The target was a predicted transcriptional regulator from Clostridia, or possibly one domain of it. Its binding site consisted of helical surfaces and the short loops adjoining them.

Target sequence: MYKLKIKEFRVNAGYSQAYMASLLNMSKSYYSDLENCKYPIKLSTLCKIAKIFNVHSSDLFMCEHELSE

Starting nanobody (VHH), 122 residues: QVQLVETGGGLVQPGGSLRLSCTASGFRINIYIMYWVRQAPGKGLEWLSGIMGPGGHTSYARSVKGRFTISRDNAKNTLYLQMNSLQPDDTAVYFCVKRHVDVYTGKKYLYWGQGTQVTVSS

Computed backbone of the complex, before any changes:
């Protein structure tokens, strides 16, 4: 249905998964699973990530119909 | 399109100060690692300083730590390098650099400005 872009933002910002997890009050392993789309991401978590990077939440994902572009 | 434009270079006497600016377009500087790098005449590239991500953590090469300060103004999308206590061996072209990582391939790309000349001479 969708693809997350949060790994792209994290890596380019120079942040580790452990650091992101600490900012979001979650374990590193749980964050890693979210980043790799093993679990559905909560909208509240997406909003927190958007705030961390000072971006719009819509910058953090693409719907599948947009990926072919 | 990524574009980086450095300004603020010039001639300065030993012990003097300069502030370099790098105005970025095509991306937001606060969400990427940014570097300052210099190249002295006839020498290789020397990494000087970096600032990372929205948190703004900074790092410095030992040769400039305590004399140079990296900073940015996110509203102006501009990176700065404050250079104090300049000496003749700081004479170089100074470059602003954006680091980009393609997370699909793992390949790293550096985007460079045109550079600004700093000359320290009495």
């Amino acid at each position: 249905m969708y693809k997350l872009k949060i790994k792209e933002f994290r890596v380019n910002a120079g942040y580790s998964q452990a650091y992101m997890a600490s900012l979001l009050n979650m374990s590193k392993s749980y964050y890693s699973d979210l980043e790799n789309c093993k679990y559905p991401i909560k909208l509240s978590t997406l909003c927190k990530i958007a705030k961390i990077f000072n971006v719009h939440s819509s910058d953090l994902f693409m719907c599948e119909h947009e990926l072919s572009e | 399109q990524v574009q980086l434009v450095e300004t603020g270079g010039g001639l300065v006497q030993p012990g003097g100060s300069l502030r370099l600016s790098c105005t970025a377009s095509g991306f937001r500087i606060n969400i990427y690692i940014m570097y300052w790098v210099r190249q002295a005449p006839g020498k290789g590239l020397e990494w000087l300083s970096g600032i990372m991500g929205p948190g703004g953590h900074t790092s410095y090469a030992r040769s400039v730590k305590g004399r140079f300060t990296i900073s940015r103004d996110n509203a102006k999308n501009t990176l700065y390098l404050q250079m104090n206590s300049l000496q003749p061996d700081d004479t170089a072209v100074y470059f602003c650099v954006k680091r980009h990582v393609d997370v699909y391939t793992g390949k790293k790309y550096l985007y460079w400005g045109q550079g600004t000349q700093v000359t320290v001479s009495s």

Residues were numbered sequentially along each chain, without an antibody numbering scheme. All structures and binding effects were model predictions, and experiments might show something different.

The site centred on target Val11 to Tyr15, where a helix ran into a loop and exposed its backbone. Target Lys7, Glu8 and Phe9 lay alongside, as did Ile52, Phe53 and Asn54. All three binder CDR loops made contact. The starting design was the first reference, the best design so far, on which each mutation was made.

## Round 1: Tyr104→Asp

Binder Tyr104, in CDR3, had no consistent contact with the target. The predicted affinity of the Tyr104→Asp variant came out about even with the reference, which was kept. Aspartate found no lasting partner either, suggesting that this position contributed little. A hydrogen bond from binder Arg28 to the target Asn54 backbone disappeared without evident cost.

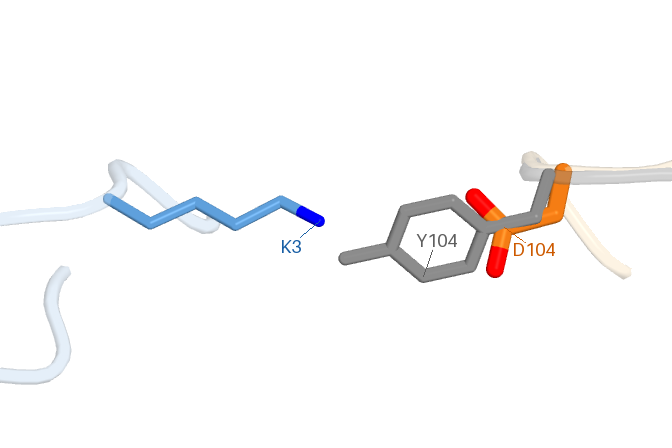
Tyr104→Asp is shown with target Lys3, the old side chain in gray, the new one in orange and the target in blue. These views use one predicted model apiece and draw its polar contacts as dashes; the discussion ignores those that don't recur across predictions.

## Round 2: Tyr32→Thr

Binder Tyr32, in CDR1, rested against target Asn12. Tyr32→Thr left the binder's modelled hold looser than that of the reference and was dropped. The variant could not be placed reliably on the target, so the contacts offered no explanation, though loss of the broad aromatic ring was a plausible cause.

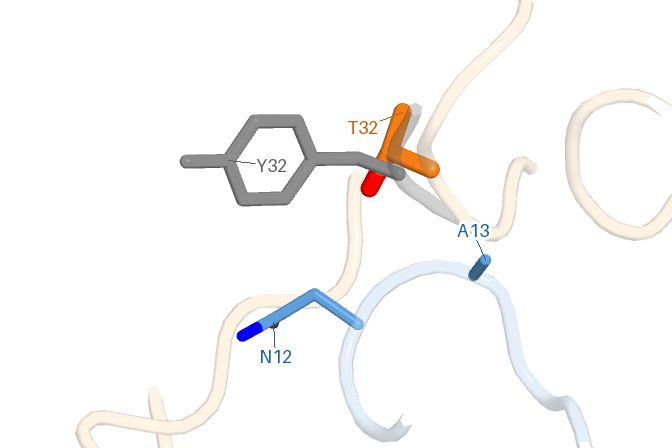
Tyr32→Thr is shown beside target Asn12 and Ala13.

## Round 3: Gly55→Asn

Binder Gly55, in CDR2, hydrogen-bonded through its backbone to target Tyr15. Variant Gly55→Asn showed a gain in predicted affinity and became the reference. Asparagine kept the backbone bond, lay against Tyr15 and added a hydrogen bond to target Tyr19. Its compact amide probably suited these tyrosines, which offer both ring surfaces and polar hydroxyl groups.

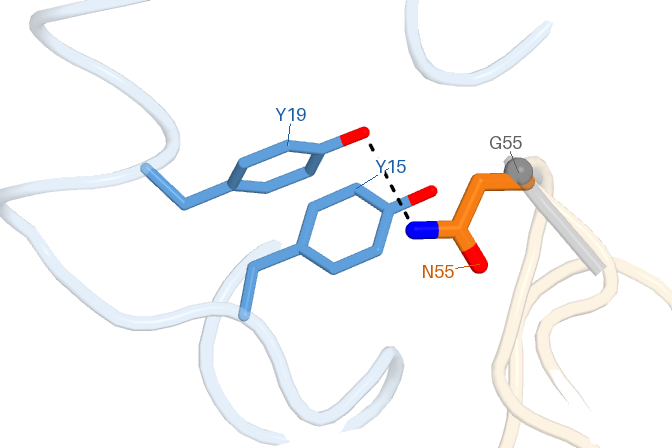
Gly55→Asn is shown with target Tyr15 and Tyr19.

## Round 4: Ile33→Val

Binder Ile33, in CDR1, shared a backbone-to-backbone hydrogen bond with target Asn12 and leaned on target Ala13 and Gly14. The computed affinity of the Ile33→Val variant came out ahead, making it the new reference. Valine retained only the backbone bond, so added contacts did not explain the gain. Being one carbon smaller, it may have eased crowding while preserving a β-branched shape.

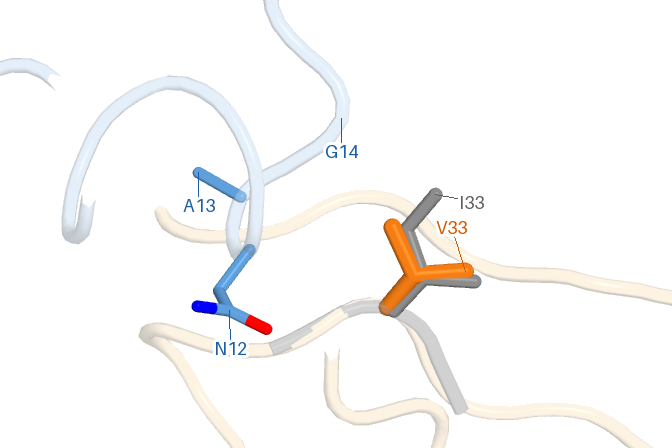
Ile33→Val is shown next to target Asn12, Ala13 and Gly14.

## Round 5: Val33→Tyr

Binder Val33 engaged the target through that single backbone bond to Asn12. Val33→Tyr left the predicted hold far looser, and valine stayed. The bond survived, but tyrosine added no contact, and binder Met52 lost its packing against target Gly14. A large ring probably fitted poorly where the two backbones ran so close.

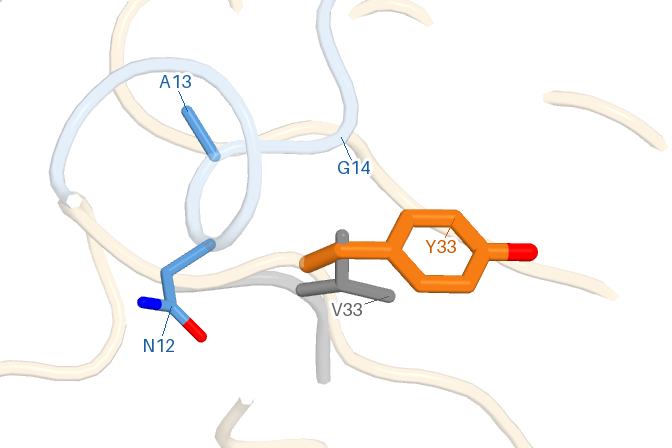
Val33→Tyr is shown with target Asn12, Ala13 and Gly14.

## Round 6: Pro54→Phe

Binder Pro54, in CDR2, nestled against target Tyr15, Ile52 and Phe53. Variant Pro54→Phe showed a loss in modelled affinity and was set aside. Phenylalanine kept target Tyr15 and Phe53 but traded Ile52 for Ala13. New backbone hydrogen bonds joined binder Ile31 to target Ala13 and binder Gly53 to target Tyr15, while binder Arg28 lost its bond to target Asn54. Proline's compact, rigid ring apparently suited this hydrophobic patch better.

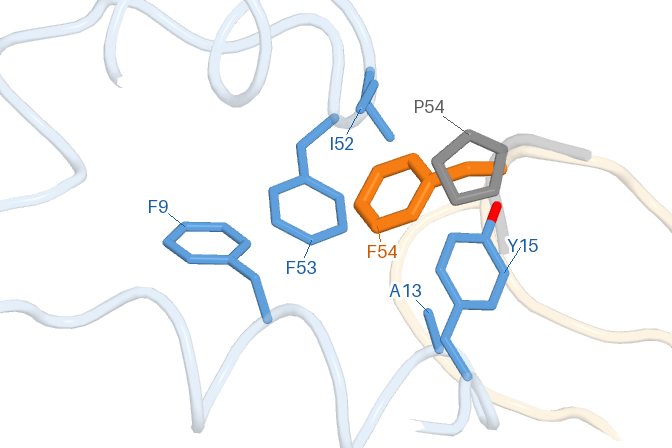
Pro54→Phe is shown among target Phe9, Ala13, Tyr15, Ile52 and Phe53.

## Round 7: Asn55→Phe

In the reference, binder Asn55 touched target Tyr15 and Tyr19, bonding to the first through its backbone and the second through its side chain. The predicted affinity of the Asn55→Phe variant came out roughly even, so asparagine remained.

Phenylalanine preserved the backbone bond and packed against target Tyr19, Leu23 and Ile52. Binder Ile31 and His57 gained packing with target Phe53 and Tyr19, respectively, and binder Tyr104 bonded to target Lys3, while binder Met52 lost target Tyr15. The added contacts may have offset the missing hydrogen bond to Tyr19.

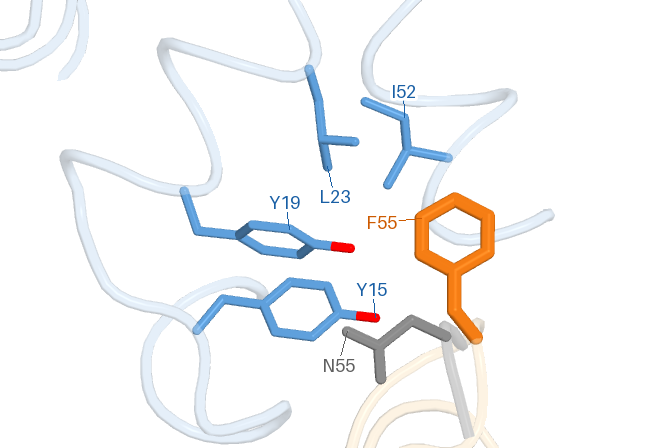
Asn55→Phe is shown with target Tyr15, Tyr19, Leu23 and Ile52.

## Round 8: Tyr32→Leu

Leucine replaced binder Tyr32, which lay against target Asn12. Tyr32→Leu left the computed hold far looser than that of the reference and was discarded. Leucine still packed against Asn12, so the contacts did not account for the drop. A branched aliphatic group may have been a poor substitute for a flat ring beside an amide.

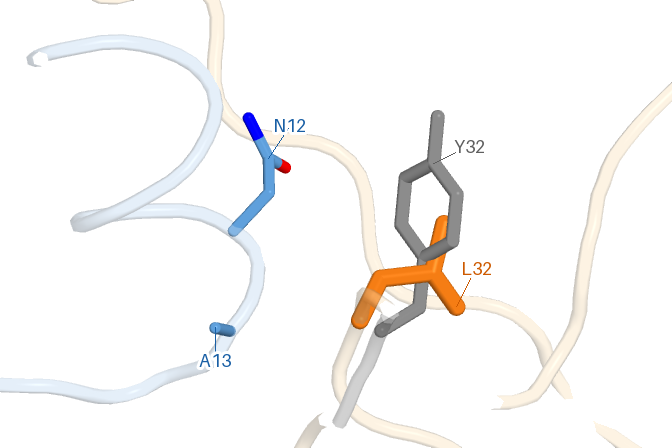
Tyr32→Leu is shown beside target Asn12 and Ala13.

## Round 9: Gly53→Glu

Binder Gly53, in CDR2, formed a backbone-to-backbone hydrogen bond with target Ala13. Variant Gly53→Glu showed a large loss in predicted affinity, and the reference stood. No dependable bound arrangement emerged. Glycine has no side chain and adopts backbone angles that other residues resist, and either property could have mattered at such close range.

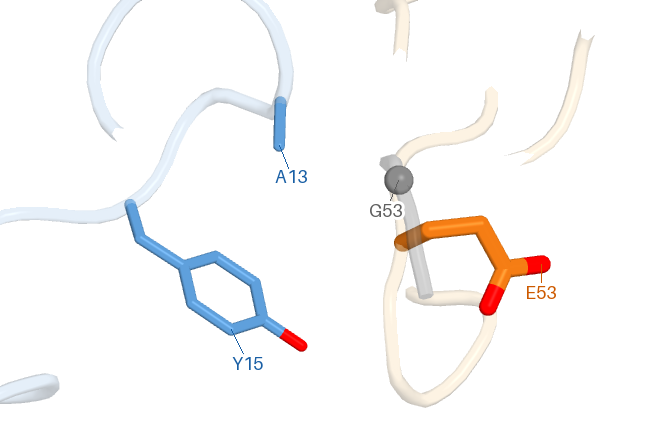
Gly53→Glu is shown with target Ala13 and Tyr15.

## Round 10: Asn55→Trp

Tryptophan replaced binder Asn55, the hydrogen-bonding partner of target Tyr15 and Tyr19. The modelled affinity of the Asn55→Trp variant came out far behind the reference, which was retained. Both bonds vanished, tryptophan only grazed target Tyr15 and Ile52, and binder Met52 lost its packing with Tyr15. The double ring was probably too bulky for a space that had accepted phenylalanine.

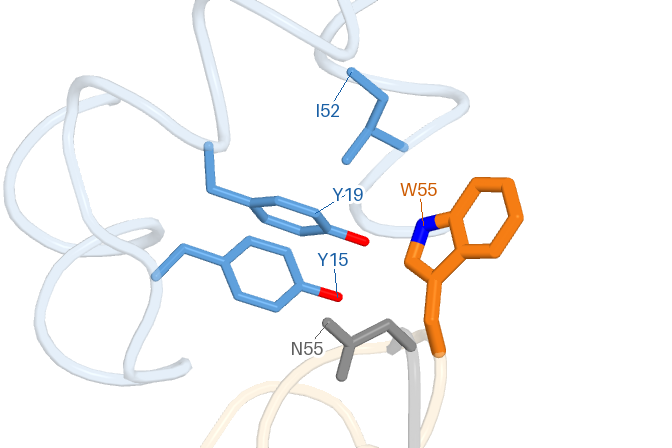
Asn55→Trp is shown near target Tyr15, Tyr19 and Ile52.

## Round 11: Asn55→Glu

Binder Asn55, neutral and in contact with both target tyrosines, was exchanged for a longer, charged residue. Asn55→Glu left the predicted hold looser and was not kept. Glutamate bonded to target Tyr19 but lost the packing and the backbone bond to target Tyr15. Binder Met52 again lost Tyr15, though it had also done so with phenylalanine at no net cost. Reaching Tyr19 alone seemed insufficient.

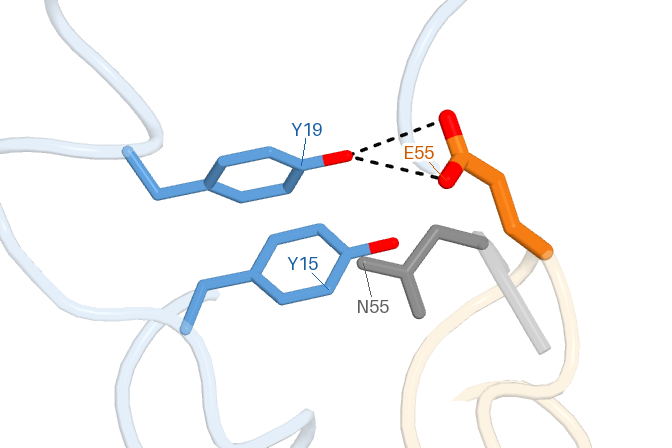
Asn55→Glu is shown with target Tyr15 and Tyr19.

## Round 12: Tyr32→Ser

The ring of binder Tyr32, packed against target Asn12, was swapped for a small polar group. Variant Tyr32→Ser showed a loss in computed affinity, so tyrosine stayed. Serine scarcely reached Asn12, and added packing between binder Ile31 and target Phe53 did not compensate. As with threonine, a hydroxyl without the ring appeared inadequate.

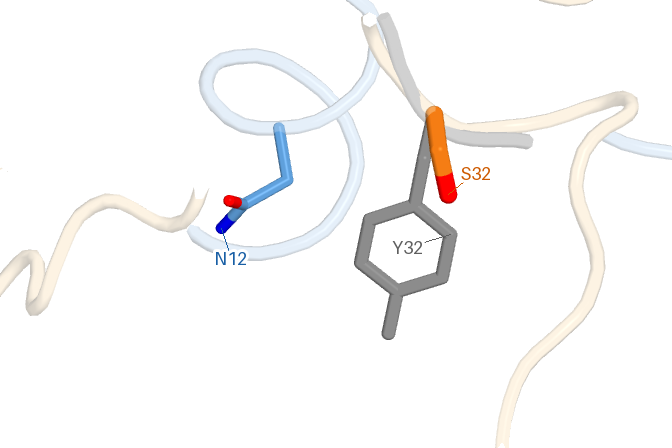
Tyr32→Ser is shown beside target Asn12.

## Round 13: Gly53→Tyr

An aromatic side chain was added at binder Gly53, whose backbone bonded to target Ala13. The predicted affinity of the Gly53→Tyr variant came out far behind, leaving the reference unchanged. Its placement on the target was too uncertain to interpret. The similar result with glutamate suggested a limit on space or backbone shape more than on charge.

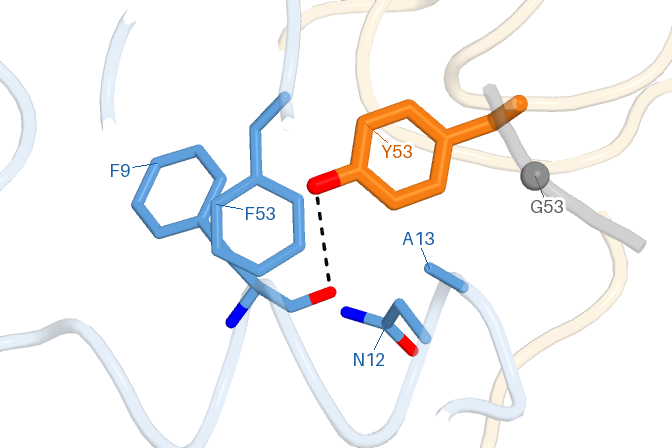
Gly53→Tyr is shown among target Phe9, Asn12, Ala13 and Phe53.

## Round 14: Arg99→Tyr

Binder Arg99, in CDR3, hydrogen-bonded to the backbone of target Val11. Arg99→Tyr left the modelled hold far looser and was dropped. Tyrosine lost that bond and merely brushed target Asn12. Carbonyls near the end of a helix often welcome a positively charged donor, which arginine's long side chain probably supplied.

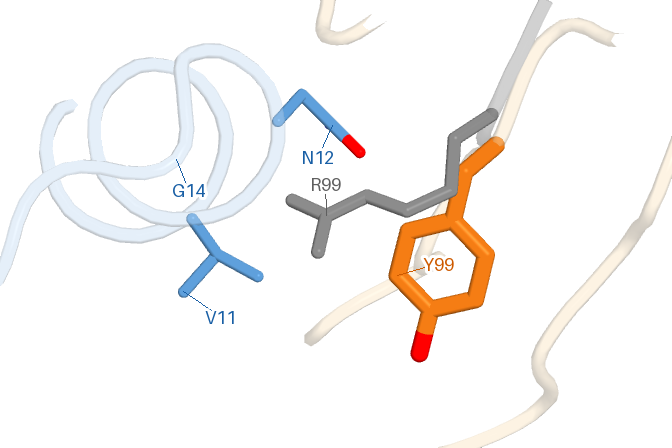
Arg99→Tyr is shown with target Val11, Asn12 and Gly14.

## Round 15: Arg99→His

Histidine, another potential donor, replaced binder Arg99 opposite the target Val11 backbone. Variant Arg99→His showed a large loss in predicted affinity, and arginine was retained. Histidine made only faint contact with target Asn12 and no bond to Val11. Like tyrosine, it presumably lacked the necessary reach, flexibility or charge.

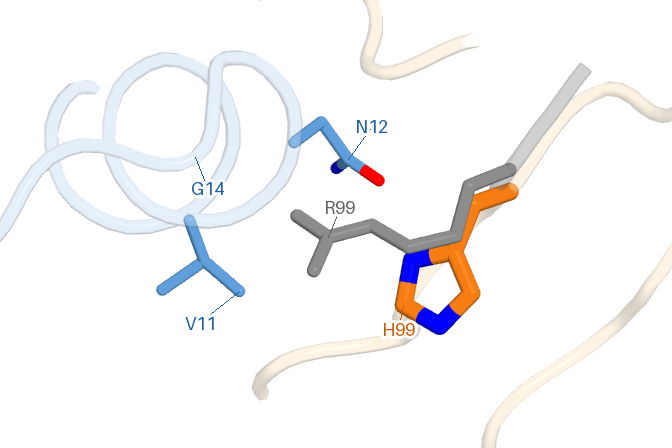
Arg99→His is shown near target Val11, Asn12 and Gly14.

## Round 16: Ile31→Leu

In the reference, binder Ile31 of CDR1 only skimmed target Phe9, Asn12, Ala13 and Phe53. The computed affinity of the Ile31→Leu variant came out ahead, and it became the reference. Leucine settled against target Phe53 and Val55, and its backbone bonded to that of target Ala13. Moving the branch point one carbon outward probably let side chain and backbone engage together.

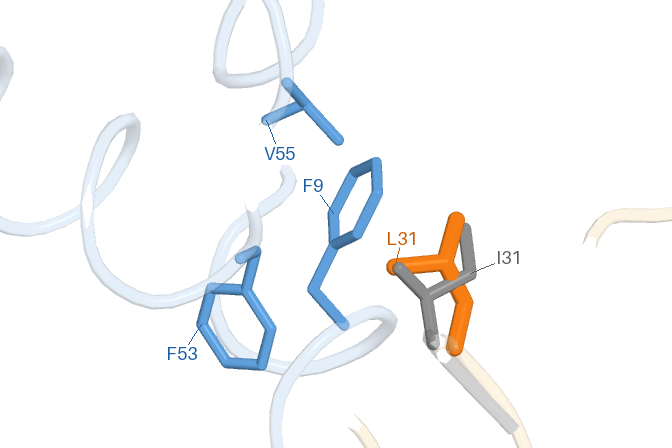
Ile31→Leu is shown with target Phe9, Phe53 and Val55.

## Round 17: Gly53→Lys

Lysine replaced binder Gly53, the backbone partner of target Ala13 in CDR2. Gly53→Lys left the predicted hold far looser and was rejected. Lysine kept the bond, lay against target Tyr15 and Phe53, and bonded to the target Ile52 backbone. However, binder Met52 lost its packing with target Tyr15, binder Asn55 its backbone bond to the same residue, and binder Pro54 its packing with target Phe53. The new side chain apparently made room by displacing its neighbours.

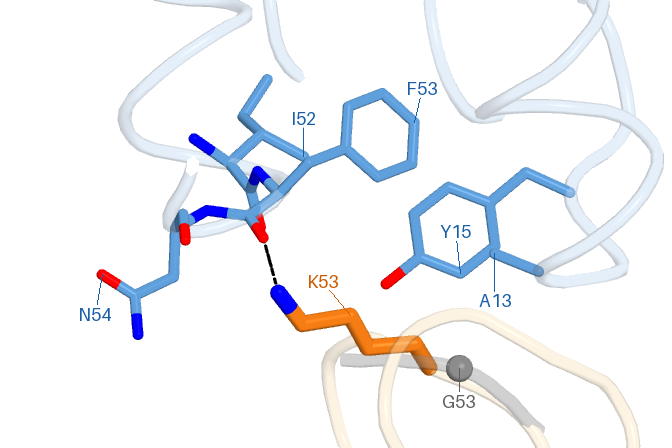
Gly53→Lys is shown among target Ala13, Tyr15, Ile52, Phe53 and Asn54.

## Resulting design and target preferences

The best design carried Ile31→Leu, Ile33→Val and Gly55→Asn. Its predicted binding was far better than that of the start, and its interface was modelled with moderate confidence.

Final sequence: QVQLVETGGGLVQPGGSLRLSCTASGFRINLYVMYWVRQAPGKGLEWLSGIMGPNGHTSYARSVKGRFTISRDNAKNTLYLQMNSLQPDDTAVYFCVKRHVDVYTGKKYLYWGQGTQVTVSS

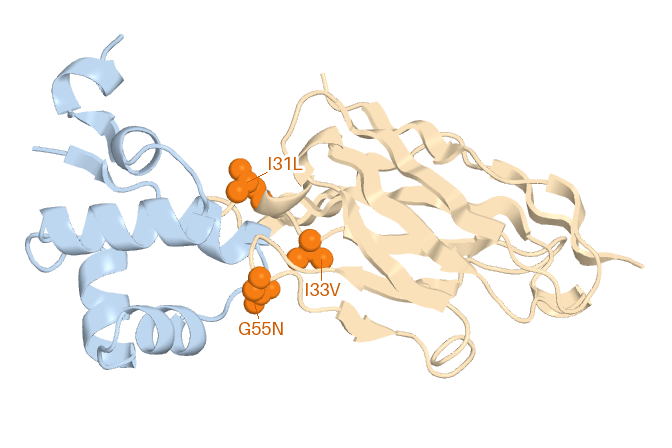
The whole final complex is shown with the target in pale blue, the binder in pale orange and the side chains that differ from the start as orange spheres.

The predictions favored a binder that closely followed target Val11 to Tyr15. The backbones of binder Leu31, Val33, Gly53, Asn55 and Val101 all hydrogen-bonded to this stretch, as did the Arg99 side chain. Binder Met52, Val101 and Val103 added packing, and Arg28 bonded to the target Asn54 backbone, but these four positions were never varied.

In CDR1, the predictions favored leucine at 31 against target Phe53 and Val55, tyrosine at 32 against target Asn12, and a small valine at 33. In CDR2, they favored glycine at 53, proline at 54, and a residue at 55 that kept the backbone bond to target Tyr15 while engaging Tyr19, as both asparagine and phenylalanine did. In CDR3, they favored arginine's long, charged donor at 99 and tolerated aspartate at 104. They disfavored every side chain tried at 53, aromatic bulk at 33 or 54, tryptophan or glutamate at 55, and the replacements tried for Tyr32 and Arg99. Extra contacts were no guarantee of better predicted binding, especially when they disturbed the close fit of the surrounding loop.